The target is an HTH marR-type domain-containing protein from unclassified Ferrovum.

Target sequence: MSKAIKTSSTYLKFVNLVNSLKDLPTFPQMDALETRLIHVLASAWQQDTKVSILDAINMIPDISYSTVHGRIKDLKDKGMIGVEIDAHDKRIKYIIPTKKTNFYFEKMGECLIKAQR

Starting binder sequence: MSRDERRLRAILRALERLEAKALRAKTEEEVKEYFKQLELLRKRFKPYLDAGPELQQIKRSIEHRLDETYDILYDKSRRFRRRRRRRGGRRRRR

Every structure here is computed, and every gain, loss or tie is an estimate rather than a measurement.

## Variant 1: Position 61

The binder's Ser61, in helix 3, hydrogen-bonds to Arg91 in a target loop. Is proline in its place likely to make the binder stickier?

Prediction: No, likely far less sticky. The model finds no reliable placement for the binder. Proline cannot donate a hydrogen bond and probably distorts the helix.

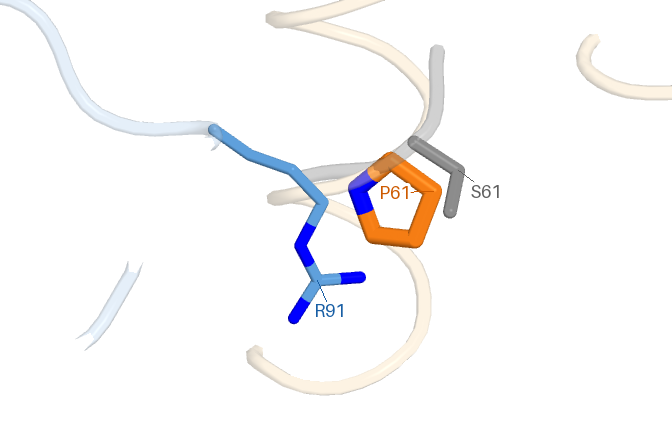
Proline in place of Ser61 near target Arg91, with the old side chain gray, the new one orange and the target blue. Each close-up shows one of several predicted models, with close polar atoms joined by dashes; the text goes by what most predictions agree on, which may be fewer bonds.

## Variant 2: Positions 10, 42 and 74

The binder's Ala10 has no steady contact, Arg42 rests against target Tyr65, and Tyr74 lies on target Gly70 and Lys73 while hydrogen-bonding to target Asp74. Do serine, glutamine and phenylalanine in their respective places leave affinity intact?

Prediction: Yes, affinity is essentially intact. Ser10 stays clear, while Gln42 and Phe74 keep the packing. New contacts elsewhere may offset the lost hydrogen bond.

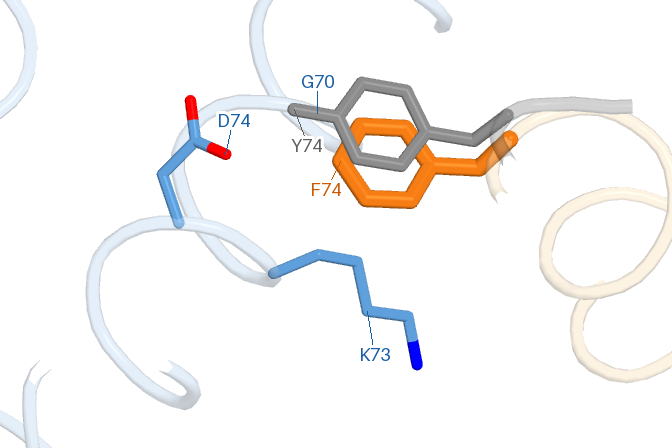
Phenylalanine in place of Tyr74, with target Gly70, Lys73 and Asp74.

## Variant 3: Position 49

Leu49, in a binder loop, grazes target Leu54 and Asn58. Does methionine in its place hurt or help binding?

Prediction: Neither. Met49 only brushes Asn58, so this peripheral position probably contributes little.

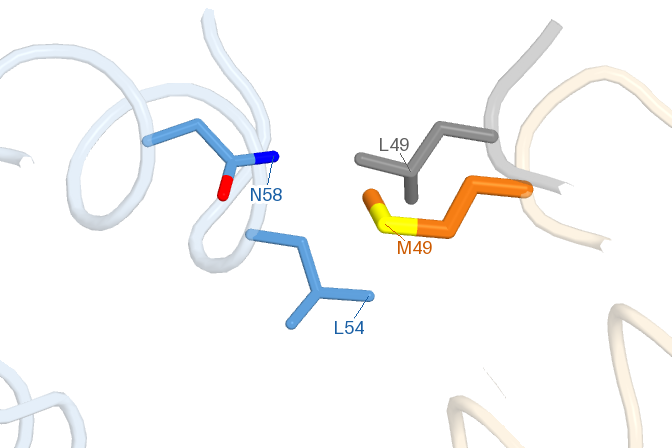
Methionine in place of Leu49, with target Leu54 and Asn58.

## Variant 4: Position 46

Lys46, in the binder's helix 2, has no lasting target contact. Should we expect asparagine in its place to boost binding?

Prediction: No, expect no change. Asn46 just reaches target Asn58, and the binder's Glu39 gains a hydrogen bond to the backbone of target Ser66, apparently too little to matter.

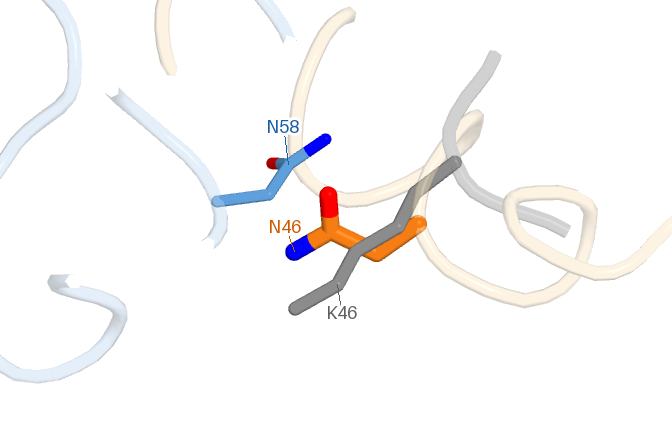
Asparagine in place of Lys46, with target Asn58.

## Variant 5: Positions 35, 38 and 68

The binder's Phe35 leans on target Ser66, Leu38 has no steady partner, and Glu68 forms a salt bridge with target Lys93. Is a variant with leucine, histidine and arginine in their respective places worse at binding than the running best?

Prediction: Yes, it is worse. Its placement is uncertain. Arg68 might repel Lys93, but the three effects cannot be separated.

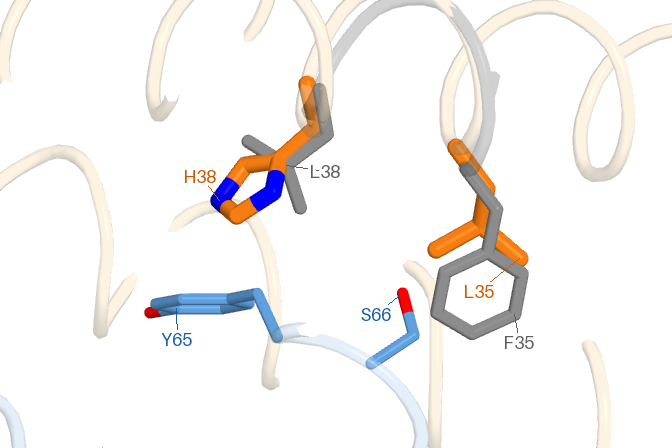
Leucine in place of Phe35 and histidine in place of Leu38, with target Tyr65 and Ser66.

## Variant 6: Position 74

The binder's Tyr74 covers target Gly70 and Lys73 and hydrogen-bonds to target Asp74. Is glutamate in its place likely to make the binder stickier?

Prediction: No, likely far less sticky. No dependable complex emerges. Since phenylalanine was tolerated in variant 2, the likely problems are losing the ring and putting negative charge near Asp74.

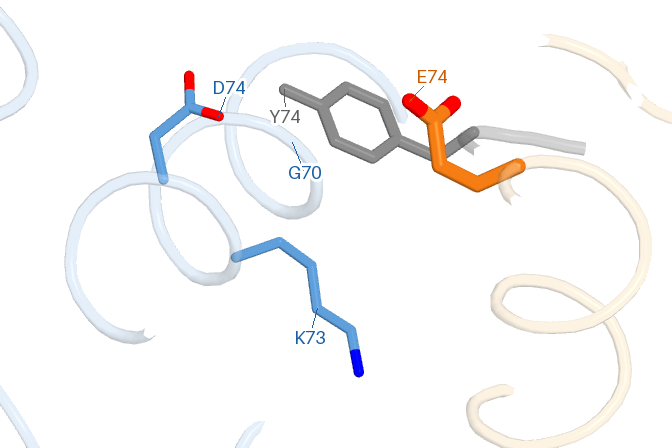
Glutamate in place of Tyr74, with target Gly70, Lys73 and Asp74.

## Variant 7: Position 49

The binder's Leu49 skims target Leu54 and Asn58. Does asparagine in its place leave affinity intact?

Prediction: Yes, affinity is intact. Asn49 keeps both faint contacts, and the binder's Arg78 gains a salt bridge with target Asp74. This loop position seems to accept polar and greasy residues alike.

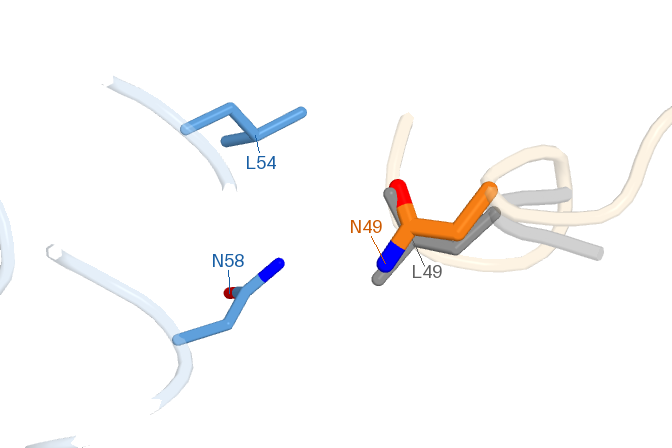
Asparagine in place of Leu49, with target Leu54 and Asn58.

## Variant 8: Position 39

Glu39, in the binder's helix 2, lightly touches target Tyr65. Does lysine in its place hurt or help binding?

Prediction: It hurts. The binder has no trustworthy pose. Glutamate can accept hydrogen bonds from the nearby target backbone, as in variant 4, and lysine's side chain cannot, which may be why.

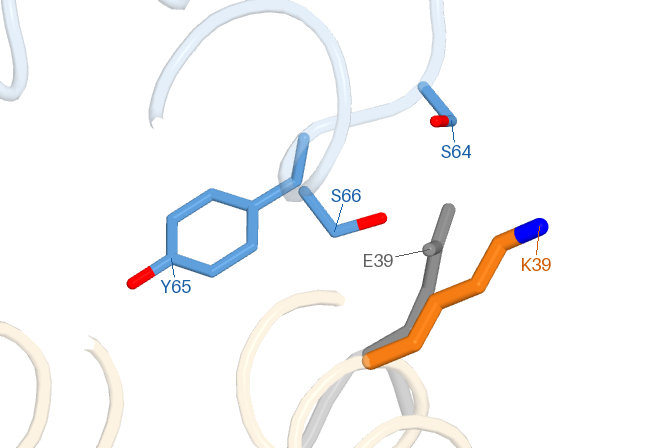
Lysine in place of Glu39, laid onto the earlier design's pose, with target Ser64, Tyr65 and Ser66.

## Variant 9: Positions 39, 60 and 61

The binder's Glu39 grazes target Tyr65, Arg60 lies against target Ile92, and Ser61 hydrogen-bonds to target Arg91. Should we expect histidine, lysine and asparagine in their respective places to boost binding?

Prediction: No, expect a steep decline. The model cannot place the binder with confidence. Two contacts with the target's Arg91 loop are altered along with the acid at 39, and any of these could be responsible.

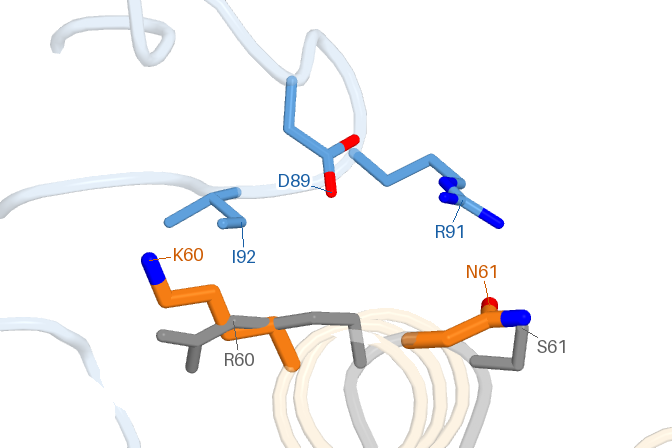
Lysine in place of Arg60 and asparagine in place of Ser61, with target Asp89, Arg91 and Ile92.

## Variant 10: Positions 39, 42 and 64

The binder's Glu39 and Arg42 border target Tyr65, while His64 rests on target Arg91. Is a variant with leucine, tryptophan and threonine in their respective places worse at binding than the running best?

Prediction: Yes, it is far worse. No convincing arrangement appears. Losing the acid, adding tryptophan's bulk or removing the ring beside Arg91 could each contribute.

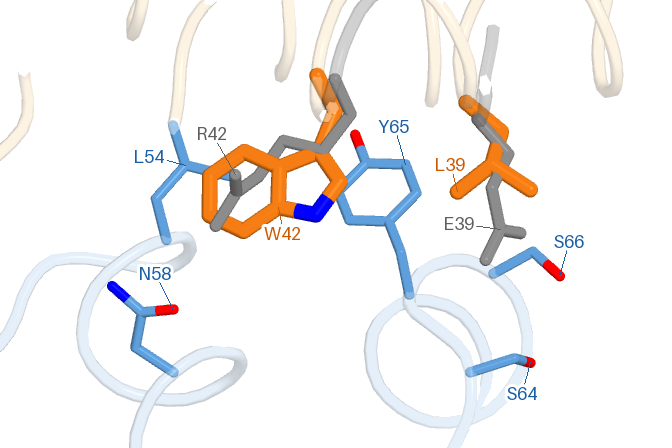
Tryptophan in place of Arg42 and leucine in place of Glu39, with target Leu54, Asn58, Ser64, Tyr65 and Ser66.

## Variant 11: Position 42

Arg42, in the binder's helix 2, sits against target Tyr65. Is phenylalanine in its place likely to make the binder stickier?

Prediction: Yes, likely much stickier, and this becomes the running best. Phe42 contacts both Tyr65 and target Leu54, a hydrophobic patch that probably suits a ring better than a charged chain. The binder's Glu39 also settles against target Ser64 and Tyr65, although Glu68 and Asp75 on the binder lose their salt bridges.

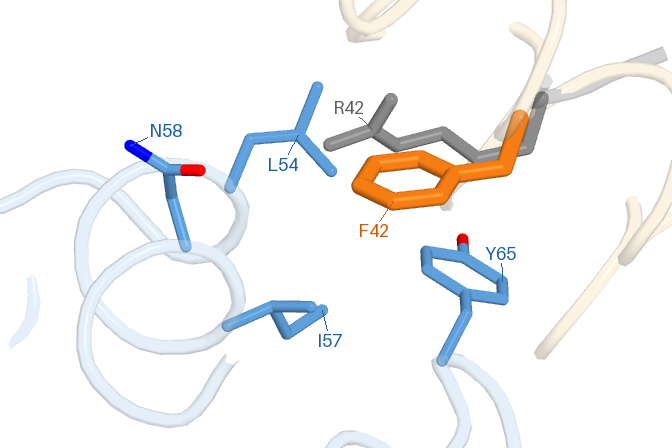
Phenylalanine in place of Arg42, with target Leu54, Ile57, Asn58 and Tyr65.

## Variant 12: Position 42

The binder's Phe42 now spans target Leu54 and Tyr65. Does glutamate in its place leave affinity intact?

Prediction: No, affinity drops. Glu42 keeps only Tyr65, and the binder's Glu39 loses its hold on target Ser64 and Tyr65. The Glu68 salt bridge returns, but apparently cannot replace the hydrophobic contact.

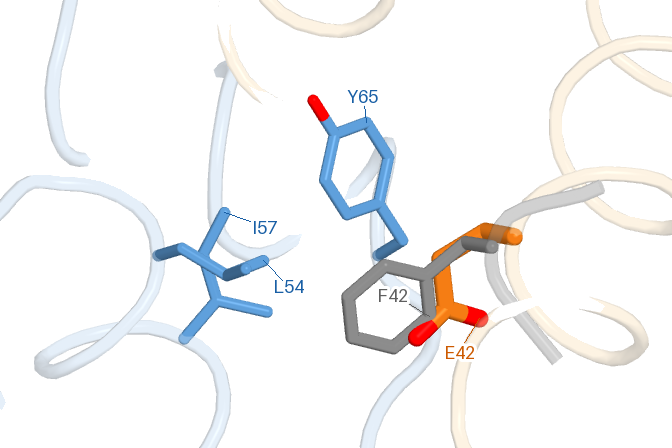
Glutamate in place of Phe42, with target Leu54, Ile57 and Tyr65.

## Variant 13: Position 64

His64, in the binder's helix 3, lies against target Arg91. Does arginine in its place hurt or help binding?

Prediction: It hurts. Arg64 still touches Arg91, so the contacts alone don't explain the decline. Trading a ring for a like charge is a plausible cause.

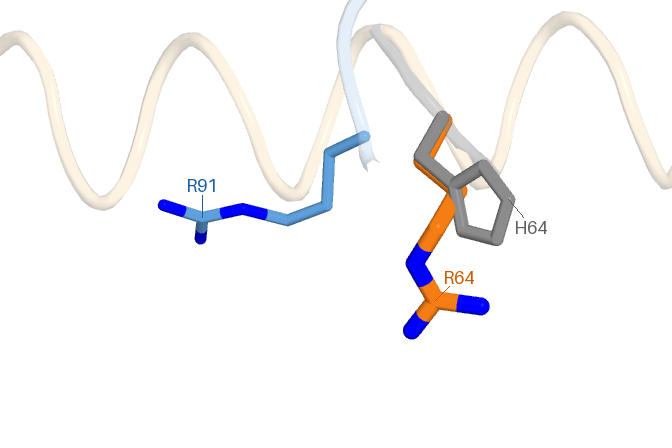
Arginine in place of His64, with target Arg91.

## Variant 14: Positions 38, 42 and 71

In the running best, Leu38 touches target Tyr65, Phe42 spans target Leu54 and Tyr65, and Asp71 forms a salt bridge with target Lys73. Should we expect phenylalanine, isoleucine and threonine in their respective places to boost binding?

Prediction: No, expect a large decline. Phe38 keeps Tyr65, but Ile42 misses Leu54, Thr71 offers Lys73 only a hydrogen bond, and the binder's Glu39 loses contacts. Hydrophobicity without reach may not suffice at 42, though no mutation is isolated.

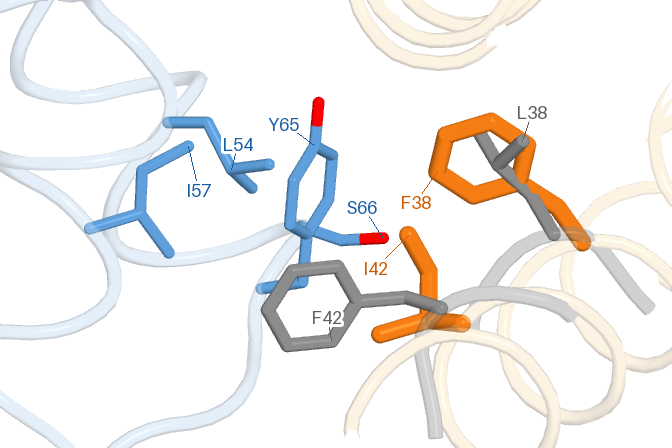
Isoleucine in place of Phe42 and phenylalanine in place of Leu38, with target Leu54, Ile57, Tyr65 and Ser66.

## Variant 15: Position 39

The binder's Glu39 now lies against target Ser64 and Tyr65, hydrogen-bonding to the backbone of Tyr65 and Ser66 and to Ser66's side chain. Is a variant with aspartate in its place worse at binding than the running best?

Prediction: No, it is better, and the mutation is kept. Asp39 retains just the Ser66 hydrogen bonds, while the binder's Tyr70 gains contact with Tyr65 and its Asp71 pairs with target Lys93. The shorter acid may cap the start of this target helix with less loss of flexibility.

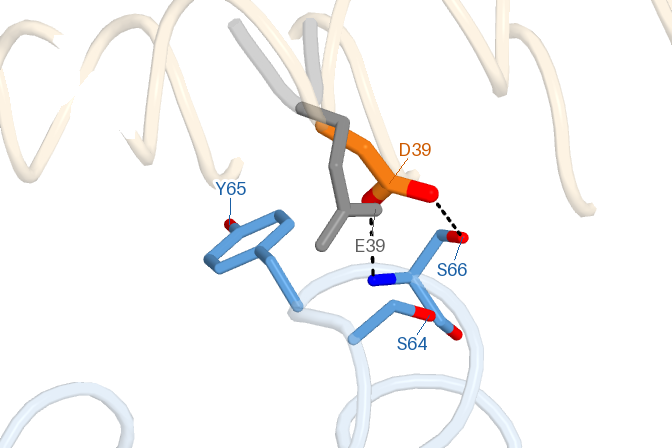
Aspartate in place of Glu39, with target Ser64, Tyr65 and Ser66.

## Variant 16: Positions 67, 70 and 74

On the binder's helix 3, Asp67 bonds to target His69 and Lys93. Tyr70 lies along the target helix from Tyr65 to Lys73, hydrogen-bonding to its backbone, and Tyr74 hydrogen-bonds to target Asp74 and Asp77. Are asparagine, leucine and phenylalanine in their respective places likely to make the binder stickier?

Prediction: No, likely far less sticky. Asn67 bonds to Tyr65 instead, Leu70 covers less, both tyrosines' hydrogen bonds vanish, and the binder's Asp71 loses its salt bridges. Phe74 was tolerated earlier, so the other two mutations are likelier causes.

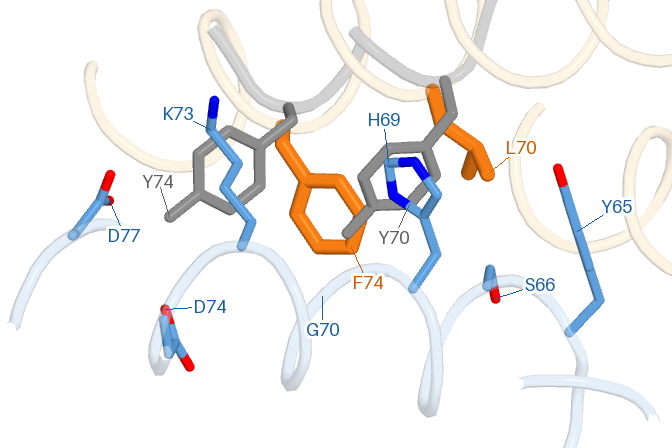
Leucine in place of Tyr70 and phenylalanine in place of Tyr74, with target Tyr65, Ser66, His69, Gly70, Lys73, Asp74 and Asp77.

## Variant 17: Position 63

Glu63, in the binder's helix 3, rests on target Leu54. Does tyrosine in its place leave affinity intact?

Prediction: Yes, affinity is intact, and the running best stays. Tyr63 also reaches target Ile53 and Arg91. The binder's Arg60 pairs with target Asp89 but nears the like-charged Arg91, so gains and costs may cancel.

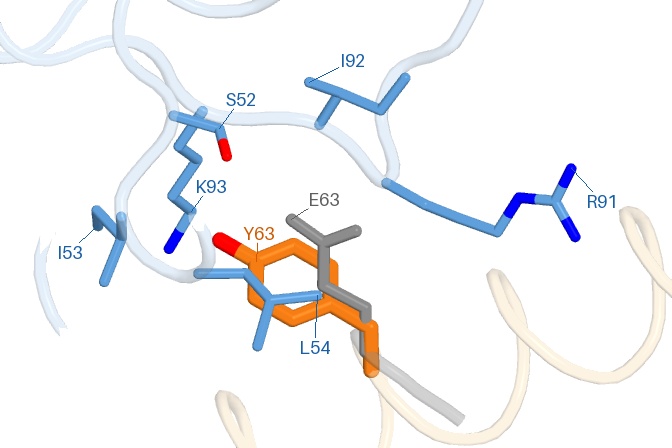
Tyrosine in place of Glu63, with target Ser52, Ile53, Leu54, Arg91, Ile92 and Lys93.

## Variant 18: Positions 35, 46 and 64

The binder's Phe35 touches target Ser66, Lys46 grazes target Pro61, and His64 sits on target Arg91. Do leucine, asparagine and tyrosine in their respective places hurt or help binding?

Prediction: They help, and all three are kept. Leu35 and Tyr64 retain their partners, Asn46 hydrogen-bonds to target Asn58 and Tyr65, and the binder's Glu68 regains its salt bridge with target Lys93, while a few other contacts fade. Asn46 alone was neutral in the starting design, so no single mutation can claim the gain.

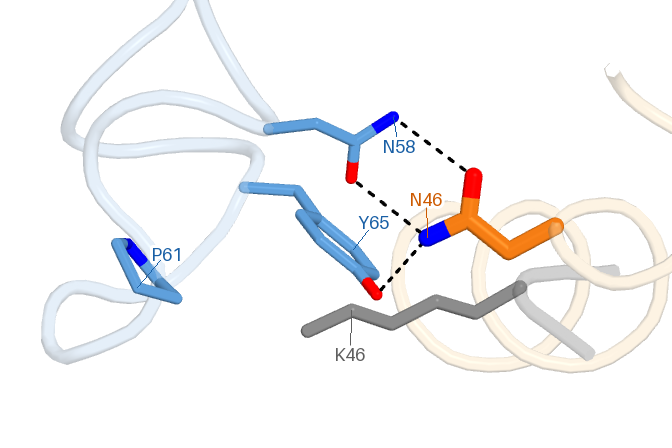
Asparagine in place of Lys46, with target Asn58, Pro61 and Tyr65.

## The overall best

Variant 18 carries Leu35, Asp39, Phe42, Asn46 and Tyr64, and is predicted to bind far better than the starting design.

Final binder sequence: MSRDERRLRAILRALERLEAKALRAKTEEEVKEYLKQLDLLFKRFNPYLDAGPELQQIKRSIEYRLDETYDILYDKSRRFRRRRRRRGGRRRRR

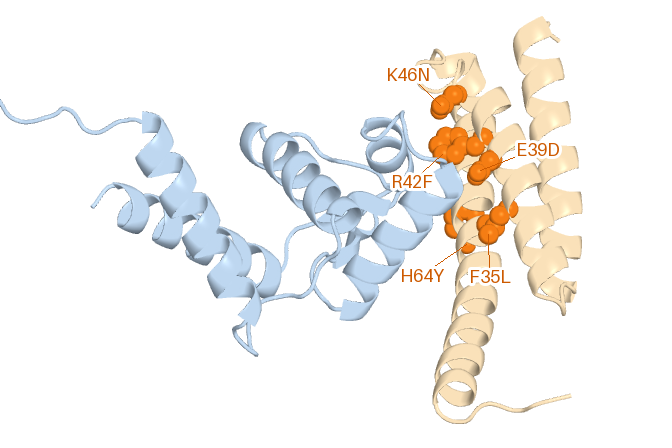
The final complex, with the target pale blue, the binder pale orange and side chains that differ from the start as orange spheres.

## What this target wants

On the binder's helix 2, the predictions favor phenylalanine at 42, against target Leu54, Ile57 and Tyr65, and a short acid at 39, hydrogen-bonded to target Ser66. Asn46 adds polar contacts of uncertain individual value.

On helix 3, they favor keeping Gln57, Arg60, Ser61 and a ring at 64 around target Arg91. Acids at 67, 68 and 71 complement target Lys93 and Lys73, tyrosines at 70 and 74 lie along the target helix, and Arg78 pairs with target Asp77. Much of this support comes from modelled contacts or combined mutations. Binder positions 49 and 63 tolerate the changes tried.

The predictions argue against proline at 61, lysine at 39, arginine at 64 and glutamate at 42 or 74.